The target is a cupin type-2 domain-containing protein from Anaerolineae, and the sequence used may be just one domain of it. The site combined a stretch of β-strand surface with neighbouring loops, both rich in charged side chains. The binder was an antibody Fv.

Target sequence: MKESEVMIKTETVRVRIMSLEPRETADWHYHTEVTDDIFCLTGTIMVRMKEPDEAVELTPGKRCRIKPRRTHQLENPDEETATYLLIQGVGKYDFNVAGI

Starting design: VH: EVQLQESGPSLVKPSQTLSLTCSVTGDSVSSRHWSWIRKFPGNKLEYMGYITRKENTYYHPSLKSRISITRDTSKNQHYLQLSSVTTEDTATYYCANGRGVYWGEGTLVTVSA VL: DIVLTQSPATLSVTPGDSVSLSCRASQSVVLAVHWYQQKSHESPRLLIKYAYFLASGIPSRFSGSGSGTDFTLSINSVETEDFGMYFCQQRDSQHQTFGGGTKLEIK

Folding the sequences together gives this model.
Amino acid sequence: MKESEVMIKTETVRVRIMSLEPRETADWHYHTEVTDDIFCLTGTIMVRMKEPDEAVELTPGKRCRIKPRRTHQLENPDEETATYLLIQGVGKYDFNVAGI
Amino acid sequence: EVQLQESGPSLVKPSQTLSLTCSVTGDSVSSRHWSWIRKFPGNKLEYMGYITRKENTYYHPSLKSRISITRDTSKNQHYLQLSSVTTEDTATYYCANGRGVYWGEGTLVTVSA
Amino acid sequence: DIVLTQSPATLSVTPGDSVSLSCRASQSVVLAVHWYQQKSHESPRLLIKYAYFLASGIPSRFSGSGSGTDFTLSINSVETEDFGMYFCQQRDSQHQTFGGGTKLEIK
């Protein structure tokens, strides 16, 4: 996944526009403090989460909220670039790859 | 509309290399991920591997030493090569996009002496 | 490899019946199960993505369910064009695998 625009970046809040290339699968990961709010802008995004297992399909205008410490993965299942608004906060940002 | 068509030999001798072509119409071969899948006698499907838009490849571990997936943007085609074939490689071979939405018609390849 | 076990191997029904096809994974696949239909002399056709989500152009009589290792494809009121093979596929690992299939045939 690729950061295409940083709208806000503070010590405790990040607001970014992100993209996923066609068929791109991001790493399984979690954040210890921030909540992720994911808003699909273009294309399609699959969000898979663990404990409990959950899958959410985001089309433009749909959103998903992921609490701290919930392991998740984003994937673009389609053949077009997908873009999304990512709001992360409030808290210190980290990125913890899961399954290592 | 995206359309895929497999072509290549219908009969290959043991120890030879099987070479198949997937011709793509309705889109650029460079705009998608492309997969090869085969169906054995008895209806068992095997996912063989894929090539990404950036030409990275992923292969089934059991095939990794014998398989190559490539593409040619000028011909709008992608290719499967499977070396050192045996009669156990007899199957119907399909090309598909990475999502599995578009499939070729399939081509039967028989490996026989 | 993640093994997918489909049951029953064959299911004989009359048009209008409602049916369920089972796919069991040898380990959790976090809902990364797709379902395909394959009729005689045709290519596979994607029906269901990620256990639940209907693929584009697929009739609403098809639906998917499941969690953990147990997944189900349901067909509400089988139509004559629905007879054929049904395969599940897991896409949770890099080397994806298919189930052995269920044949849906006319009684």

Numbering is sequential along each chain; binder residues are marked heavy or light, and all others are the target's. The light chain began over the strands around M46, R48, A55 and E75, and the heavy chain over the loops carrying E21 to R23 and P77 to E79. All structures and outcomes here are unverified predictions from a structural model, not measurements.

Benchmarked against the starting design, light V30W ranked lower for predicted binding. The valine in CDR-L1 had rested against W28, K50 and D53 while its backbone hydrogen-bonded to R48. With tryptophan the complex could not be placed reliably, perhaps because the indole was too large for that space.

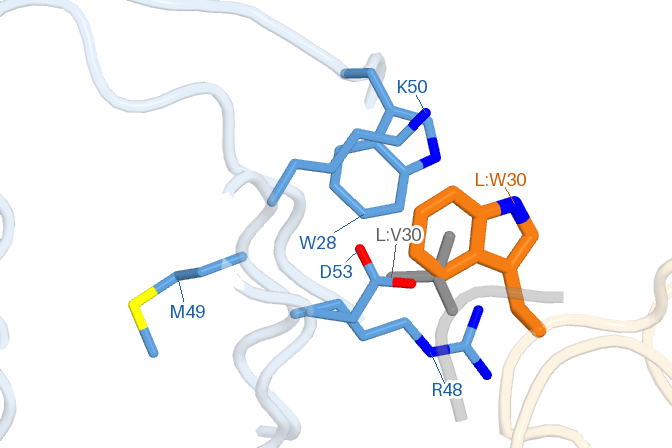
Light V30W near W28, R48, M49, K50 and D53, with the old side chain gray, the new one orange and target residues blue. Here and below, any dashes link polar atoms that lie close in one sampled model; the description keeps to bonds found in a majority of the models.

For heavy R99A, predicted binding was up, and the substitution was kept. The CDR-H3 arginine had lain against R23 and P77 to E79, forming a salt bridge with D78 and a hydrogen bond to the P77 backbone. Alanine only grazed this surface, and heavy H33 lost its bond to the P22 backbone. Those losses do not explain a gain, though removing a positive charge beside R23 may have helped.

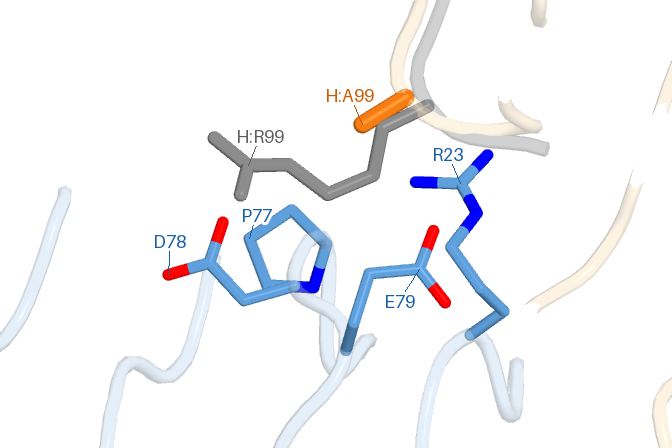
Heavy R99A beside R23, P77, D78 and E79.

The variant carrying heavy R53V + light S28D was predicted to underperform the best design so far by a wide margin. Heavy R53, in CDR-H2, had paired with E21 and leaned on P22, while light S28 only brushed D53. Valine could not keep the salt bridge and aspartate risked repelling D53, but no dependable pose emerged, and either could have been responsible.

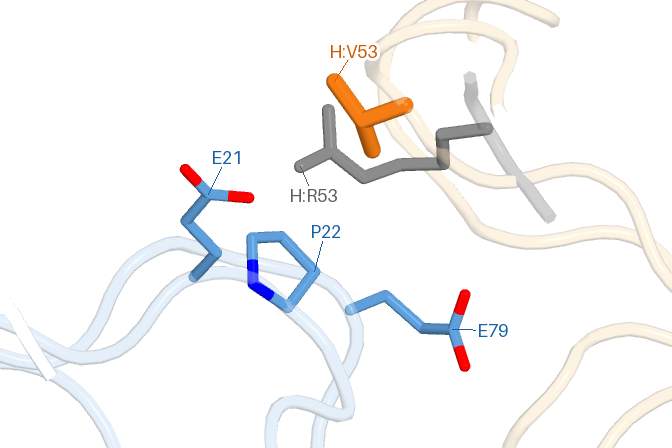
Heavy R53V with E21, P22 and E79.

Heavy S31K + R53H was likely beneficial for binding, and both were carried forward. Histidine kept the contact with P22 and replaced the E21 salt bridge with a hydrogen bond, so a polar partner seemed to suffice there. The CDR-H1 lysine stayed peripheral, like the serine before it, but added positive charge near an acidic loop. Heavy R32 gained a salt bridge with E79, heavy N97 packed against the same glutamate, and heavy H33 recovered its bond to P22. The credit belonged to the pair.

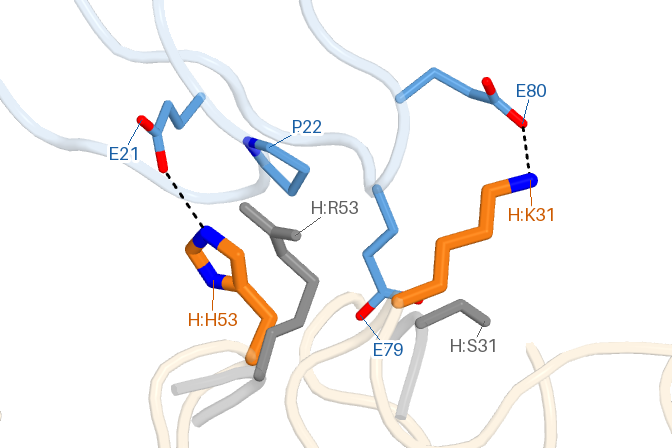
Heavy S31K + R53H near E21, P22, E79 and E80.

Set against that design, heavy K54D + light F53W was predicted to bind far more weakly. Heavy K54 had formed a salt bridge with E21, whereas aspartate, sharing the glutamate's charge, found no stable partner. In CDR-L2, light F53 had covered M46, A55, V56 and E57; tryptophan kept V56 and E57 and bonded to the A55 backbone, but left M46. Heavy N97 also stopped packing on E79. Either substitution could have been costly.

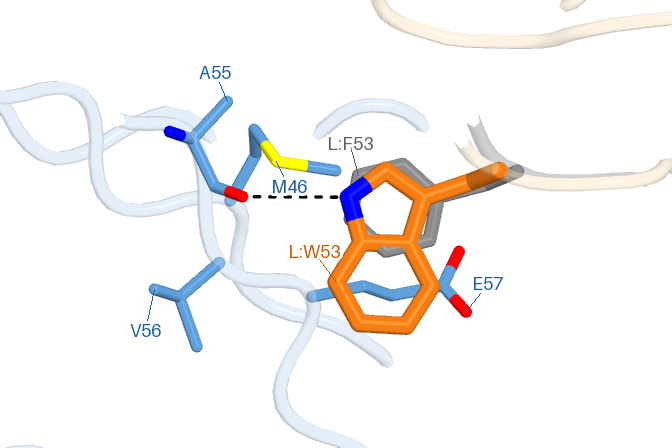
Light F53W over M46, A55, V56 and E57.

Light L31I ranked far below the best design so far for predicted binding. The leucine had sat against D53, E54 and A55, and its isomer gave no trustworthy pose. Since size and hydrophobicity hardly changed, branching next to the backbone was the likely problem.

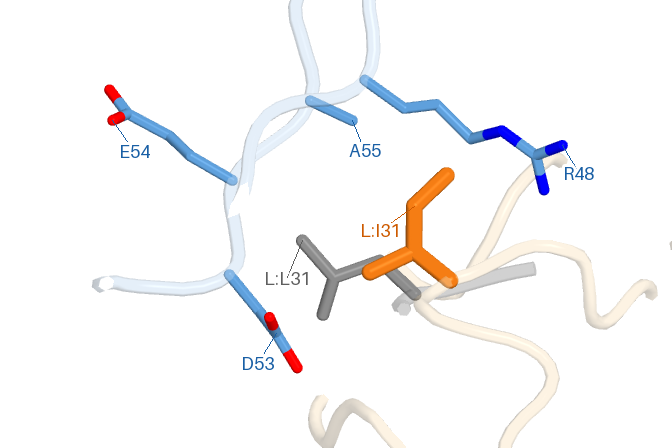
Light L31I near R48, D53, E54 and A55.

With heavy G98F, predicted binding was down. The CDR-H3 glycine had hydrogen-bonded to E79 through its backbone. Phenylalanine packed against R23 but gave up that bond, which suggested that the loop's close approach to E79 was worth more than added surface.

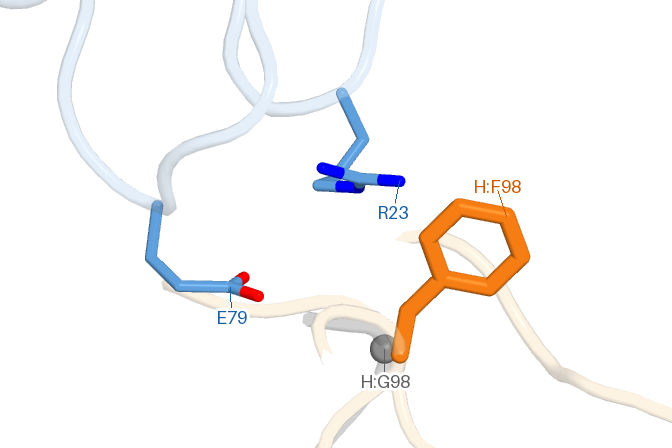
Heavy G98F with R23 and E79.

The binder carrying light A32G + Y50P fell far short of the best design so far in modelled binding. Light A32 had scarcely reached R48, but light Y50, in CDR-L2, had packed against M46, R48 and P77 and hydrogen-bonded to E75. The variant had no reliable pose. Proline removed both ring and hydroxyl, and either substitution might have disturbed its loop.

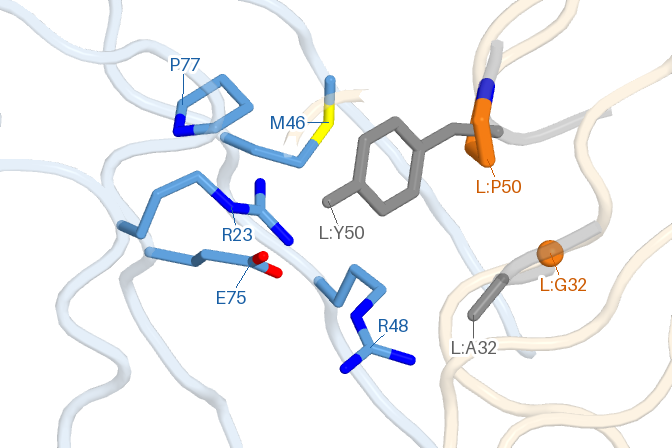
Light A32G + Y50P, laid onto the earlier design's pose, with R23, M46, R48, E75 and P77.

Heavy A99P + light L31M was likely about neutral for binding, and was not adopted. Methionine kept all of leucine's contacts with D53, E54 and A55, consistent with a preference for a flexible side chain unbranched at its base. Proline packed against R23 and E79, but lacked the amide hydrogen for the backbone bond that heavy A99 had by then made to E79. Heavy N97 let go of E79 too, while heavy R32 moved its salt bridge to E80 and bonded to the E79 backbone, possibly compensating.

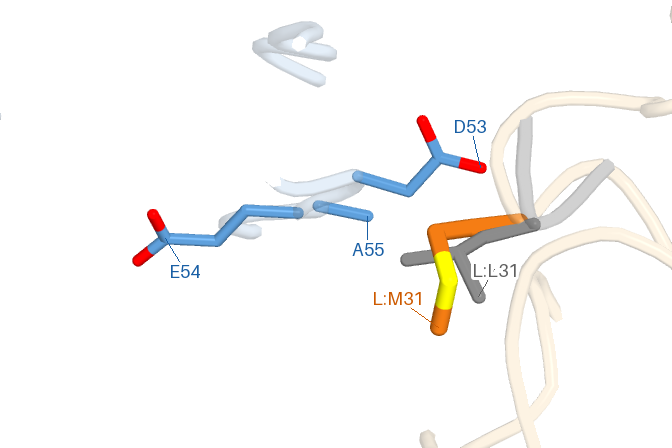
Light L31M against D53, E54 and A55.

Heavy N97L was predicted to bind more weakly than the best design so far. Leucine still packed against E79 but could not replace the asparagine's hydrogen bond, and the backbone bonds from heavy G98 and A99 to E79 went as well. Heavy R32 gained contacts with E80 and the E79 backbone, evidently not enough. The asparagine may have helped hold CDR-H3 around the carboxylate.

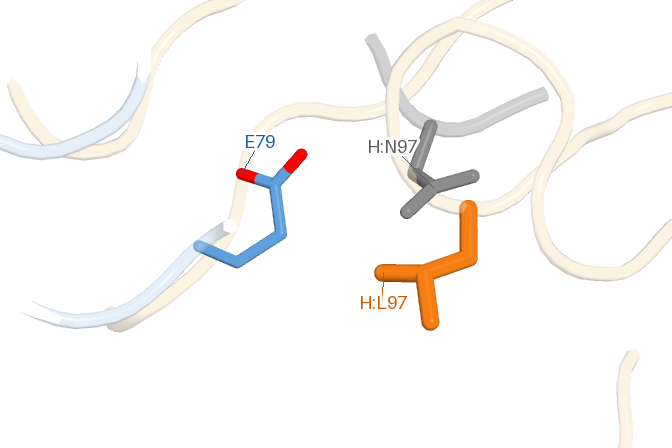
Heavy N97L beside E79.

Heavy A99T ranked about level for predicted binding, so alanine stayed. Threonine traded the backbone bond to E79 for packing, heavy N97 lost its hold on E79, and heavy R32 again shifted to E80 and the E79 backbone. This resembled the proline variant, suggesting that the position tolerated several compact, uncharged residues.

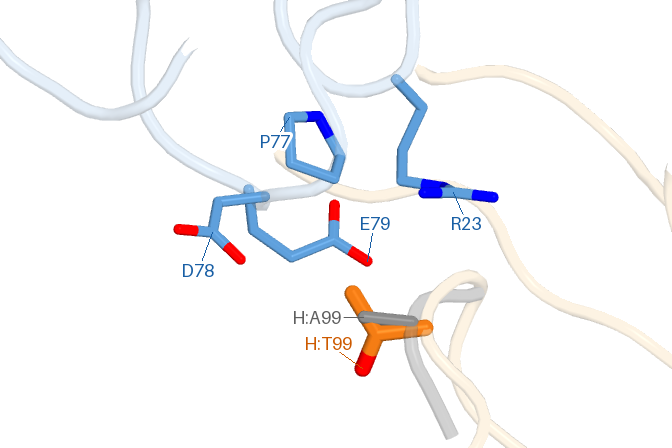
Heavy A99T near R23, P77, D78 and E79.

For heavy H33F + light D92Q, predicted binding was up, and both were retained. In CDR-H1, phenylalanine gave up histidine's bond to the P22 backbone, but packed against P22 as well as R23 and made a backbone bond to E79. An apolar ring plausibly suited the proline and the arginine's long stem. In CDR-L3, glutamine turned the salt bridge with R48 into a hydrogen bond and reached I100, while light V30 lost contact with D53. Neither substitution's share could be separated.

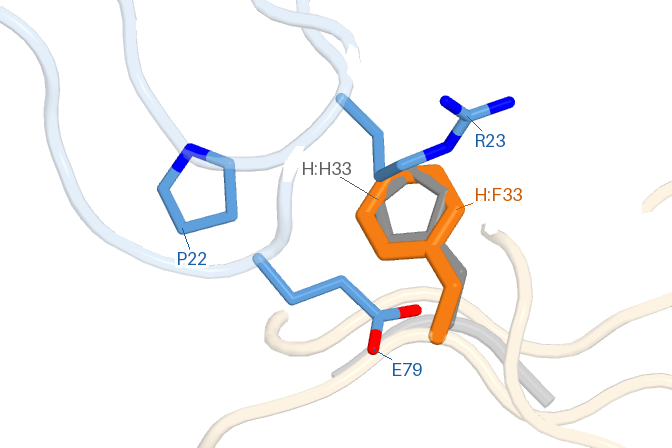
Heavy H33F with P22, R23 and E79.

The binder carrying light Y50H was predicted to underperform this new best design badly. Tyrosine had lain across M46, R48, E75 and P77 with a hydrogen bond to E75, and histidine left the pose unresolved. The smaller ring probably could neither cover that surface nor reach the glutamate.

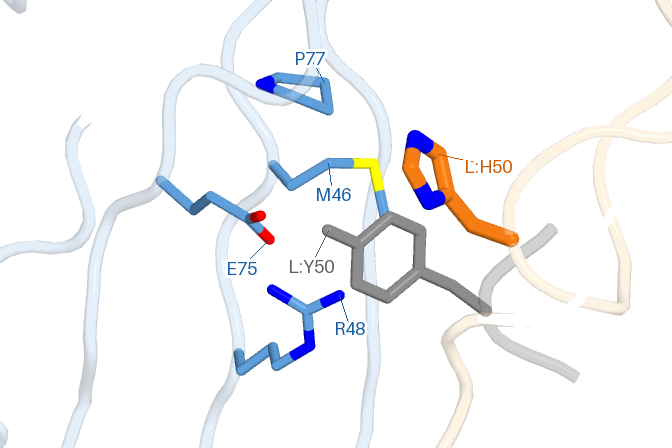
Light Y50H among M46, R48, E75 and P77.

Heavy R32K + light R91Y was likely detrimental to binding. Lysine still packed against E79, but its salt bridge was to E80, and heavy N97 lost its bond to E79. The CDR-L3 tyrosine removed a like-charge encounter with R23, packing and hydrogen-bonding there instead, and new backbone bonds joined heavy G98 to R23 and light G68 to D53. The contacts did not readily explain the decline, particularly as similar losses at E79 had been tolerated before.

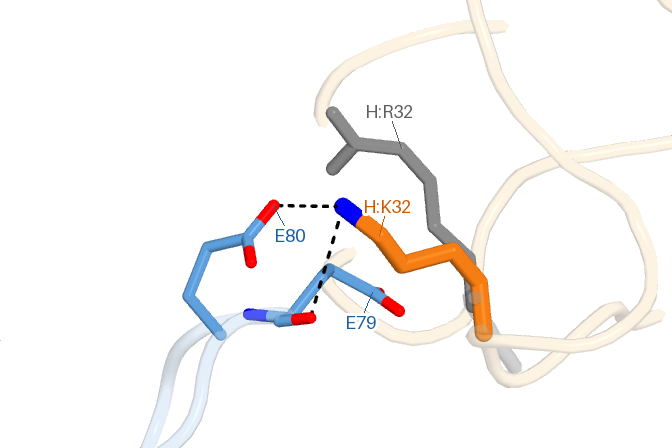
Heavy R32K beside E79 and E80.

Light L31Y + Y50L was expected to bind far more weakly than the best design so far. It put a bulky ring where leucine had fitted against D53, E54 and A55, and removed the aromatic ring and hydroxyl that had served M46, R48, E75 and P77. No credible pose was found, and both positions had already proved sensitive on their own.

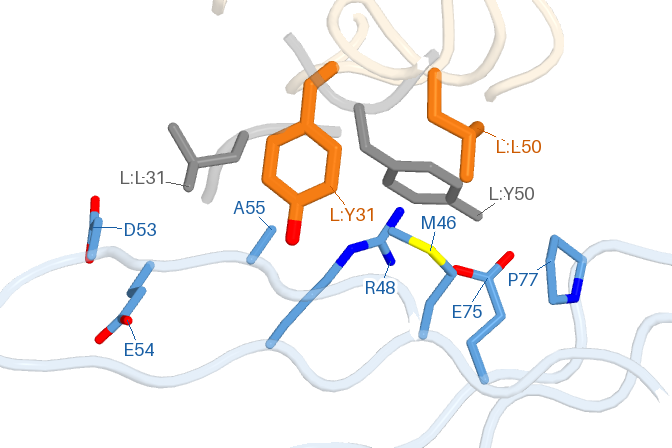
Light L31Y + Y50L with M46, R48, D53, E54, A55, E75 and P77.

Heavy F33H + light F53I ranked lower for predicted binding. Histidine restored the bond to the P22 backbone, but lost phenylalanine's packing on P22 and its backbone bond to E79. Isoleucine only skimmed M46, A55 and E57, where the ring had packed. Light Y52 gained a bond to the A55 backbone, while light Y50 lost P77. Thinner packing on both chains was a plausible cause.

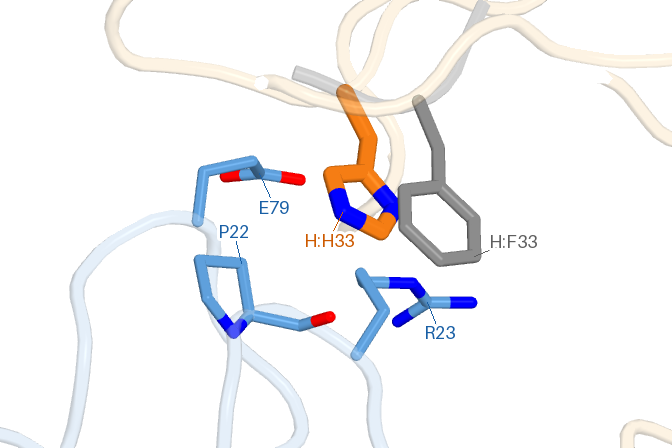
Heavy F33H near P22, R23 and E79.

With heavy K54R + light L31P, predicted binding was sharply down, and the complex had no dependable pose. Arginine preserved the charge that had paired with E21, whereas proline removed leucine's reach to D53, E54 and A55 and constrained CDR-L1. Proline was the likelier culprit, although it was not tested alone.

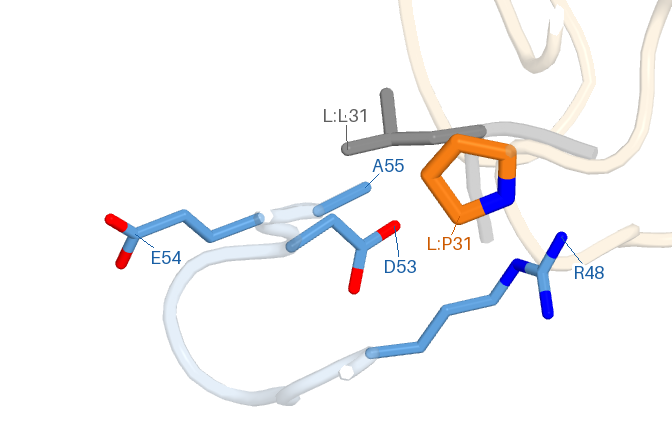
Light L31P near R48, D53, E54 and A55.

The best design overall therefore carried heavy S31K + H33F + R53H + R99A and light D92Q. Its predicted binding ranked far above the start, with moderate confidence in the modelled interface.

Final design: VH: EVQLQESGPSLVKPSQTLSLTCSVTGDSVSKRFWSWIRKFPGNKLEYMGYITHKENTYYHPSLKSRISITRDTSKNQHYLQLSSVTTEDTATYYCANGAGVYWGEGTLVTVSA VL: DIVLTQSPATLSVTPGDSVSLSCRASQSVVLAVHWYQQKSHESPRLLIKYAYFLASGIPSRFSGSGSGTDFTLSINSVETEDFGMYFCQQRQSQHQTFGGGTKLEIK

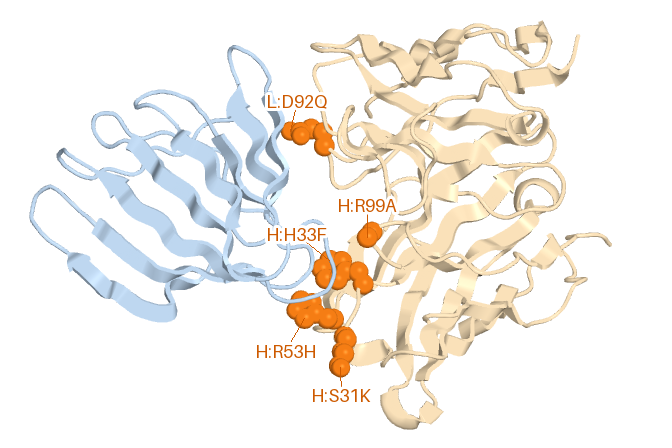
The whole final complex, with the target pale blue, the binder pale orange and side chains that differ from the start as orange spheres.

On the strand side, the predictions favored closely matched shapes: tyrosine at light 50 to span M46, R48 and P77 and bond to E75, valine at light 30, and leucine or perhaps methionine at light 31. On evidence from paired substitutions, they also favored phenylalanine at light 53 over M46 and A55, and glutamine at light 92 between R48 and I100.

On the loop side, they favored hydrogen-bond donors around E79, with asparagine at heavy 97, glycine at heavy 98 and a compact, uncharged residue at heavy 99. Less certainly, they favored arginine at heavy 32, phenylalanine at heavy 33 against P22 and R23, and polar or positive side chains at heavy 53 and 54 facing E21. They argued against large rings at light 30 or heavy 98, β-branching at light 31, any of the replacements tried for light Y50 and, more tentatively, new negative charge near E21 or D53.